A nanobody against a BFN domain-containing protein from Methanosarcinales

The surface our nanobody covers is made mostly of beta strands, with loops at its edges, and it mixes hydrophobic side chains with charged ones. It belongs to a BFN domain-containing protein from Methanosarcinales, of which we may be seeing just one domain.

Here is the target: MDEFIPVSVKGVYVINTISGLTPMILITDEERNIMPIYVGMSEGISINLALNNEVTPRPMTHDLMVNAIEGLGARITDVFIDEIHDGTFYARLVLINNGSTLEIDARPSDCISLAIRVNASIMICRSVFESSLITEDELEGMITLDSLL

And here is the starting nanobody: QVQLQESGGGLVQAGGSLRLSCTTSGRTSRVYILSWFRQAPGEEREFVGAIIWGSGYTYYADSVKGRFTISRDNAKNTFYLQMNSLKTEDTAVYYCAARDPGPRGNSEEDYAYWGQGTQVTVSS

This is the structural model for those sequences.
Amino acid sequence: MDEFIPVSVKGVYVINTISGLTPMILITDEERNIMPIYVGMSEGISINLALNNEVTPRPMTHDLMVNAIEGLGARITDVFIDEIHDGTFYARLVLINNGSTLEIDARPSDCISLAIRVNASIMICRSVFESSLITEDELEGMITLDSLL
Amino acid sequence: QVQLQESGGGLVQAGGSLRLSCTTSGRTSRVYILSWFRQAPGEEREFVGAIIWGSGYTYYADSVKGRFTISRDNAKNTFYLQMNSLKTEDTAVYYCAARDPGPRGNSEEDYAYWGQGTQVTVSS
């Protein structure tokens, strides 16, 4: 049976490719399996700041989004990463407001950045996760974004 | 298809408590909000409360807030409705329901999958 499984962010990593430095988020399940999500550098930096609880002099976009959502009385409760289509992962951001839910289609990078900031649940469809795992050899070729900064 | 089965209904005196169960099976991978609805004779189904599968966050209709609690047991693919301080107006057939992904509200039309229902009768 295909189901949602809980995952967490292992970290933000980079790999040197023919195209240059390619950032990615590594997400992991409870059994330490790892799936990469390729992101842009700005999204990677935003997630990395949130993981490290780093405060910037000015609020960045994802900080602003949390402030706006909470200022309107809503709360981010969940992220679901639920399909892959033509190599693109799809995600949904779930908000609760006055006893009702709102689902917003969004990029996984944005959803994850917001979820880390508010400690929301991150879930992934098992079949999507299992089809996208990396090996230990692939992991050894990656370095953390922190080691480059 | 998602399959839902309620159990635990029965007769209870006003002020009493009752716990309903809903067991889920089949394709549940895309179902992330599970709900209880109820229907008194001659009335439309009304929303009672919901749980979001990932976080476990719950929310309720105003008429049951503080009296009803939803919980789940991940290992058993089961979620529960604990009903306390029952009133005669809580008499109804209780349904568990599930919905597919997409924009959602709390209306009956937002739910694609339904159990067959379990009767709860609250006597004075």
């Amino acid at each position: 049976m295909d189901e949602f499984i809980p995952v967490s962010v292992k970290g933000v990593y980079v790999i040197n490719t023919i195209s240059g430095l390619t950032p990615m988020i590594l997400i992991t399940d409870e059994e330490r399996n790892i799936m990469p999500i390729y992101v842009g550098m700005s999204e990677g930096i935003s997630i990395n700041l949130a993981l490290n609880n780093e405060v910037t002099p000015r609020p960045m976009t994802h900080d602003l989004m949390v402030n706006a959502i909470e200022g309107l009385g809503a709360r981010i409760t969940d992220v679901f990463i639920d399909e892959i289509h033509d190599g693109t992962f799809y995600a949904r951001l779930v908000l609760i407001n006055n006893g009702s839910t709102l689902e917003i289609d969004a990029r996984p990078s944005d959803c994850i950045s917001l979820a880390i900031r508010v400690n929301a649940s991150i879930m992934i469809c098992r079949s999507v996760f299992e089809s996208s795992l990396i090996t230990e050899d692939e992991l050894e070729g990656m370095i953390t974004l922190d080691s480059l900064l | 298809q998602v399959q839902l089965q309620e159990s635990g209904g029965g007769l209870v005196q006003a002020g009493g408590s009752l716990r309903l169960s809903c067991t889920t099976s089949g394709r549940t991978s895309r179902v992330y909000i599970l709900s209880w609805f109820r229907q008194a004779p001659g009335e439309e189904r009304e929303f009672v409360g919901a749980i979001i599968w990932g976080s476990g966050y719950t929310y309720y209709a105003d008429s049951v807030k503080g009296r009803f609690t939803i919980s789940r047991d991940n290992a058993k693919n089961t979620f529960y409705l604990q009903m306390n301080s029952l009133k005669t107006e809580d008499t109804a057939v209780y349904y568990c329901a599930a919905r597919d992904p997409g924009p959602r509200g709390n209306s009956e039309e937002d739910y694609a999958y339904w159990g067959q229902g379990t009767q709860v009768t609250v006597s004075s």

Numbering runs sequentially along each chain, without an antibody scheme. All the structures and rankings are computed predictions, and none has been confirmed by experiment.

At the start, CDR1 lies by the target's F4, D82 and E83, CDR2 runs past its D78, F80 and I96, and CDR3 meets its R92, T101 and E103. Each mutant is made from, and compared with, the best design so far, which I call the working design.

We begin with I52L, G54S and Y57S, all in CDR2, and the mutant ranks far worse. In the working design, I52 rests on the target's D78 and F80, with G54 just grazing them. The binder's Y57 hydrogen bonds to target R75 and lies against T77 and I96. The mutant has no reliable predicted placement, so we cannot tell which change does the damage.

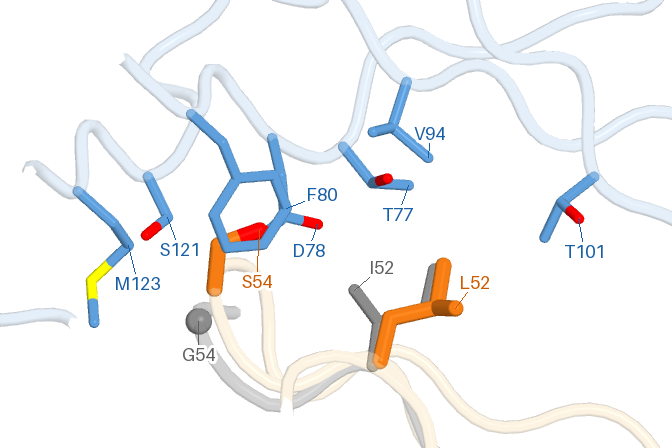
I52L and G54S are overlaid on the earlier pose near target D78 and F80, with old side chains gray, new ones orange and target residues blue. Only one of the repeated predictions is pictured each time, with dashes for its possible hydrogen bonds; the discussion ignores those that don't recur across predictions.

Next comes G54Y alone, which ranks far worse. The glycine sits lightly against the target's D78, F80, S121 and M123, and with tyrosine there the complex becomes uncertain. Perhaps a large ring is hard to accommodate as this particular design sits, but we have no new contacts to check that against.

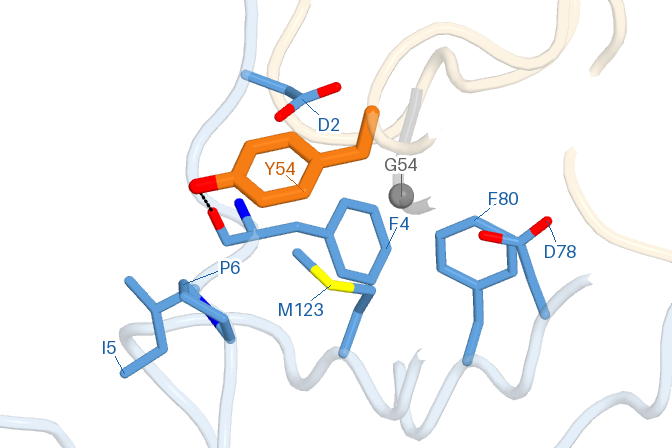
G54Y is shown with target F4, D78, F80 and M123.

In CDR1, the single change R30Q ranks far worse. The arginine forms salt bridges with the target's D82 and E83 and hydrogen bonds to the D82 backbone. Glutamine is shorter and neutral, and the mutant finds no convincing pose. Charge, reach or both probably matter here.

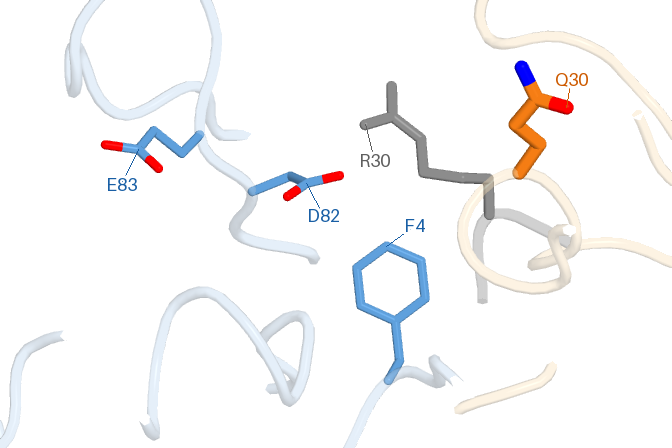
R30Q appears beside target F4, D82 and E83.

Now take T28A, S55R and G102E together: they rank far worse. T28 only brushes the target's N terminus, but S55 hydrogen bonds to target D78, and the backbone of G102 to target E103. Long, charged replacements may disturb those close approaches, although without a dependable pose we cannot divide the blame.

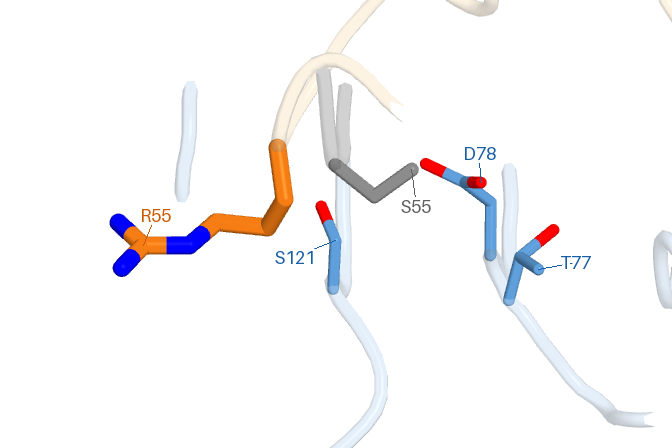
S55R is overlaid on the earlier pose beside target T77, D78 and S121.

The mutant with R30K, I52W and P103Y ranks far worse, and its position on the target is unresolved. Lysine keeps the charge that faces target D82 and E83 but lacks arginine's broad hydrogen-bonding head. Tryptophan may crowd target D78 and F80, where isoleucine fits. The binder's P103 makes little contact, though it could shape CDR3.

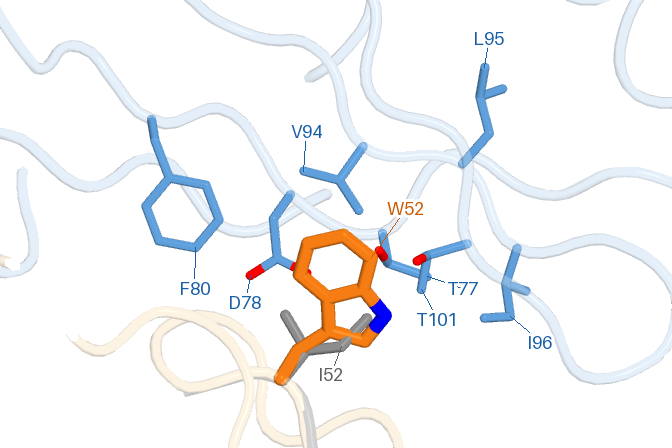
I52W is overlaid on the earlier pose among target D78, F80, V94 and I96.

With N106S, in CDR3, the design ranks better. The asparagine hydrogen bonds to the backbone of target G99 and leans on S100, whereas the serine has no lasting contact. Elsewhere, the binder's P101 gains packing against target F4, and the G102 backbone switches its hydrogen bond from target E103 to R92. The binder's R30 loses its salt bridge to E83 and meets target D2. Releasing one contact may let the loops settle more favorably. N106S enters the working design.

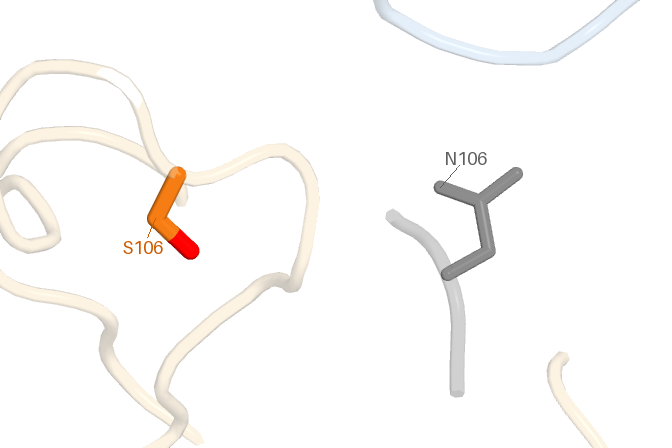
N106S is shown with the old binder overlaid on the new pose.

On that background, T28F, R30S and G54W rank far worse. Two lightly touching positions receive large rings, while serine removes an arginine that now lies against the target's D2, F4 and C125. No trustworthy pose emerges. The result agrees with the earlier losses at position 30, without isolating it.

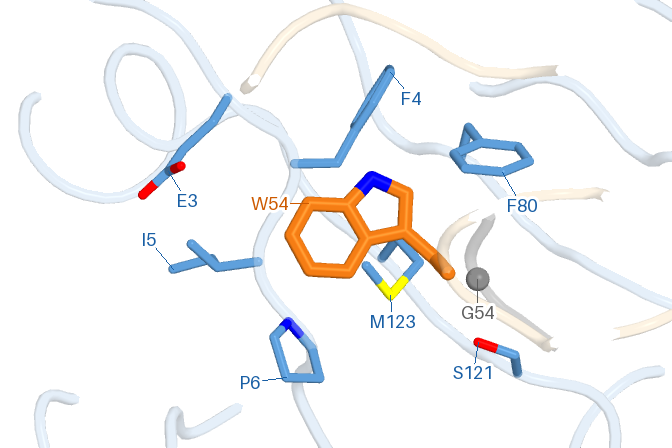
G54W is overlaid on the earlier pose near target F4, F80 and M123.

Combining I33Q, Y59T and P103W gives a mutant that ranks far worse. I33 and P103 have only glancing contacts, but Y59 covers the target's I96, G99 and T101. Threonine cannot span the same surface, which makes it one plausible cause, though the prediction is too uncertain to show what happens.

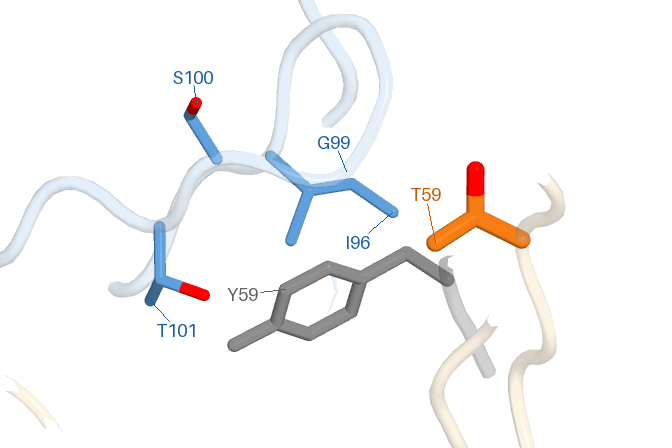
Y59T appears with target I96, G99 and T101.

What about G105N? It ranks about the same. The glycine has no persistent contact, and the asparagine only skims the target's D105, so little changes at the interface. The working design keeps its glycine.

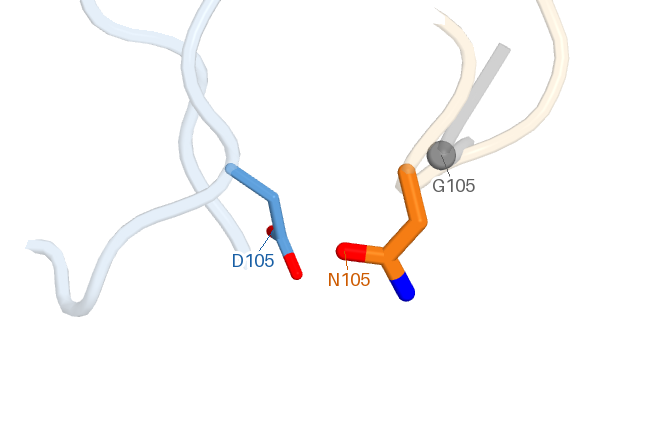
G105N is shown next to target D105.

G102E, this time by itself, ranks worse. The glycine's backbone hydrogen bonds to target R92. You might expect glutamate to form a salt bridge with that arginine, but it hardly touches it, and the backbone bond disappears. The binder's P101 also leaves target F4, and S29 replaces R30 against target D2. Glycine probably permits a loop shape that glutamate disfavors.

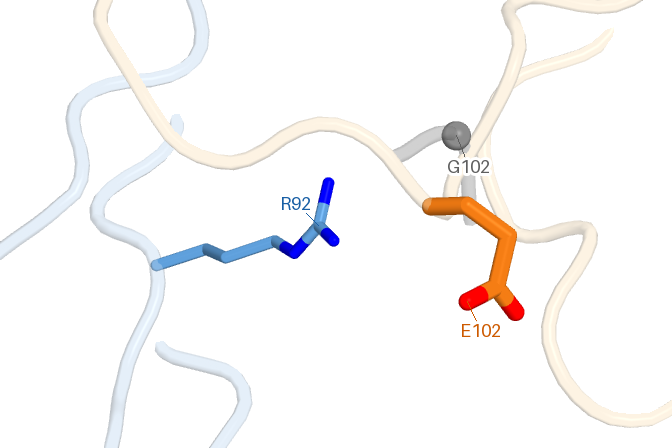
G102E is shown next to target R92.

The next mutant carries G54Y, P101M and E109D, and it ranks better. Where glycine scarcely made contact, Y54 lies against the target's E3, F4 and M123. M101 keeps the proline's contacts with target F4 and R92 and extends to M1 and F80, as suits a flexible hydrophobic chain. D109 loses the glutamate's hydrogen bond to target T101, but the binder's Y59 gains one there, and framework F47 meets target G99.

Remember that G54Y alone ranks far worse in the starting design, so its effect appears to depend on the surrounding sequence. Fuller coverage of the hydrophobic patch around target F4 is a reasonable explanation for the gain, but no single change can take the credit. All three are carried forward.

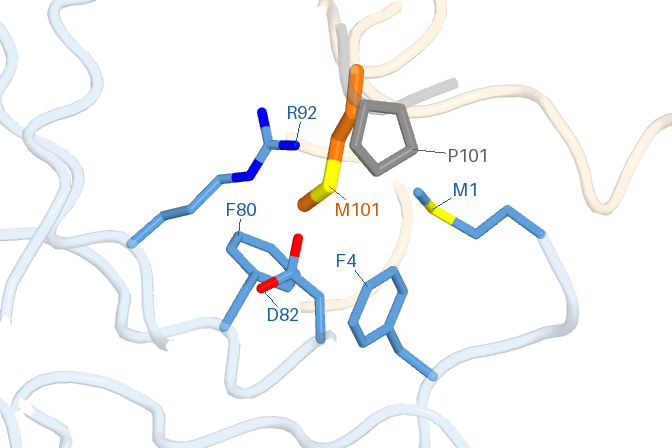
P101M appears among target M1, F4, F80 and R92.

G105N returns in this new working design and ranks worse. The asparagine now hydrogen bonds with the backbones of target E103 and D105, where glycine had no stable contact, and the binder's S106 adds a backbone bond to E103. These gains do not explain the drop, and they remind us that extra hydrogen bonds need not improve a design.

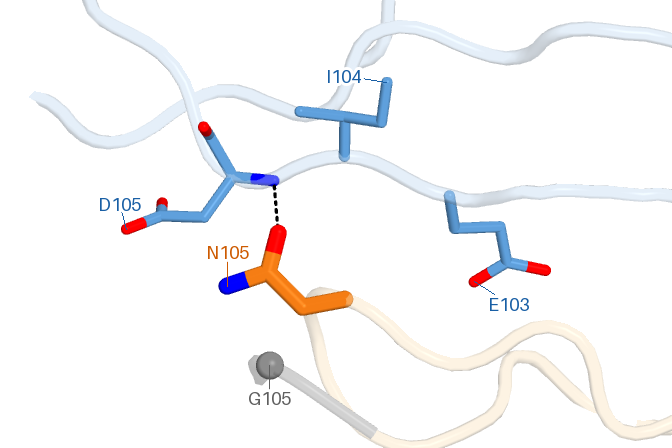
G105N is shown with target E103, I104 and D105.

Together, Y32F, Y59F and R104L rank far worse, leaving no credible pose. The phenylalanines lack the hydroxyls of tyrosines that hydrogen bond to target E103 and T101. Leucine removes an arginine that forms salt bridges with the target's D82, E83 and D105, rests on Y90 and bonds to the A91 backbone. Any of these polar losses could be responsible.

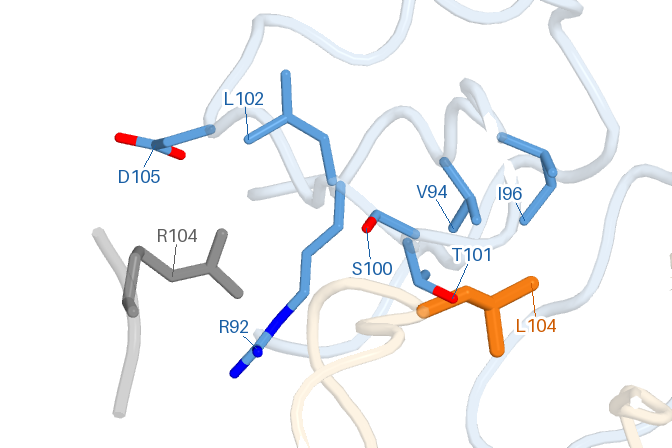
R104L is overlaid on the earlier pose, with target R92, T101 and D105 among the residues drawn.

When Y32W, R104Y and S106D are combined, the mutant ranks far worse and cannot be placed with confidence. The target's acidic cluster again loses its arginine partner. Tryptophan may also fit poorly between target F80 and E103, and aspartate brings a negative charge to a position near that same glutamate.

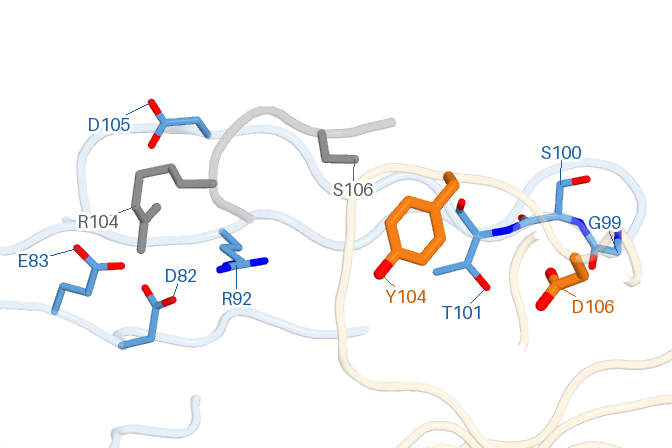
R104Y and S106D are overlaid on the earlier pose near target D82, E83, R92 and D105.

Then we have I33R, R99K and R104K, which rank far worse. Position 33 takes on a charge where isoleucine sat against target T101. The lysines preserve the charges of R99, which pairs with target E103, and of R104, yet no clear pose results. Arginine's shape may matter, or the new arginine at 33 may be enough to spoil the fit.

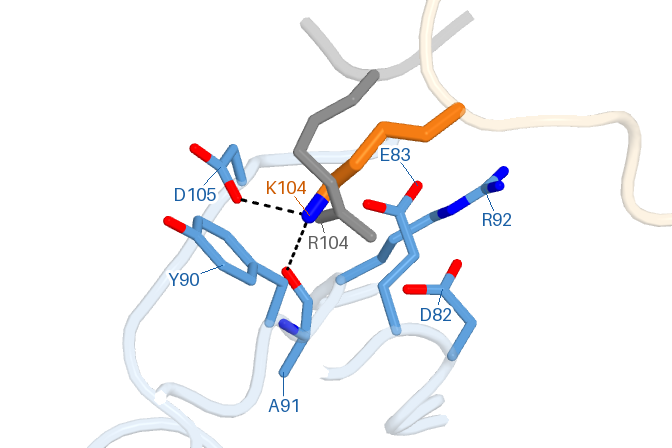
R104K appears among target D82, E83, Y90 and D105.

With I52S, Y57S and Y111G, the mutant ranks better. S52 trades isoleucine's packing against target D78 and F80 for a hydrogen bond to D78, a natural role for a small hydroxyl beside a carboxylate. S57 gives up the tyrosine's contact with target T77, and position 111 has no regular contact before or after.

The pose also shifts. The binder's S29 meets target E3, and R30 gains target F4 and the D2 backbone, while the binder's S55 loses its bond to D78. Smaller side chains may allow this repositioning, though their effects cannot be separated, and Y57S was also in our first, far worse mutant. All three changes are kept.

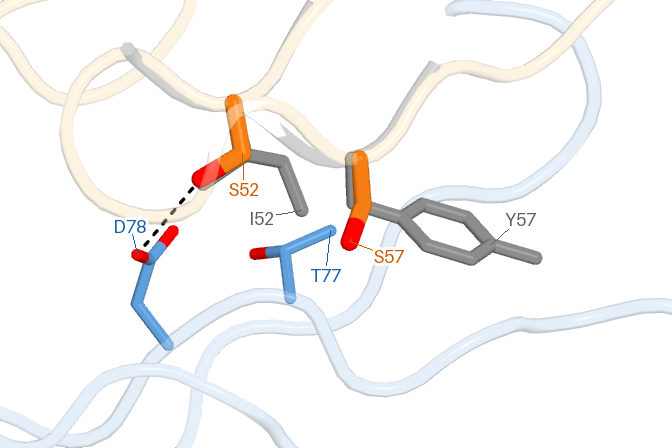
I52S and Y57S are shown by target T77 and D78, with the old binder overlaid on the new pose.

That gives us the best design overall, carrying I52S, G54Y, Y57S, P101M, N106S, E109D and Y111G. It ranks far better than the start, and its interface is predicted with confidence.

Here is its sequence: QVQLQESGGGLVQAGGSLRLSCTTSGRTSRVYILSWFRQAPGEEREFVGAISWYSGSTYYADSVKGRFTISRDNAKNTFYLQMNSLKTEDTAVYYCAARDMGPRGSSEDDGAYWGQGTQVTVSS

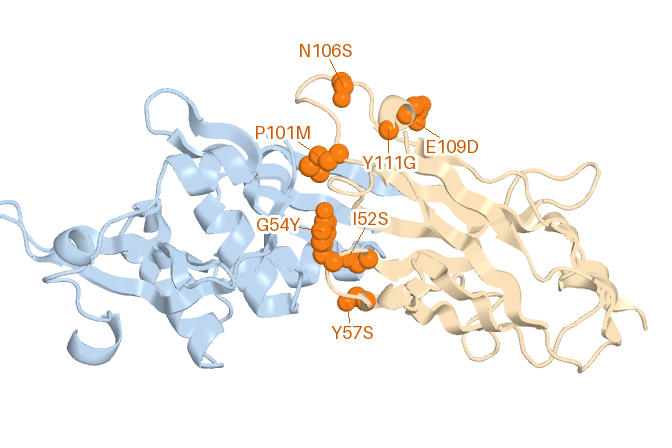
The whole final complex has the target in pale blue, the binder in pale orange and the side chains that differ from the start as orange spheres.

So what does this target want from a binder? The predictions favor hydrophobic cover over its F4, F80 and M123, supplied here by methionine at binder position 101 and tyrosine at 54, a ring accepted only alongside other changes. They favor keeping the binder's Y32, which lies on target F80 and hydrogen bonds to E103, and its I33 and Y59 over target I96.

Around that core, they favor arginine at binder position 104, facing target D82 and D105, although that position is never changed alone. Arginine stays at 30, by the target's N-terminal segment, and at 99, by target T101. Small residues suit other binder sites: glycine at 102 for its backbone bond to target R92, serine at 106 and, in the final combination, serine at 52 beside target D78.

The predictions argue against replacing the binder's R30 or putting glutamate at 102 and, less directly, against losing R104, Y32 or Y59 or adding bulk at 52. They also suggest judging each change in its current setting, because the same side chain can fare differently once the rest of the binder has changed.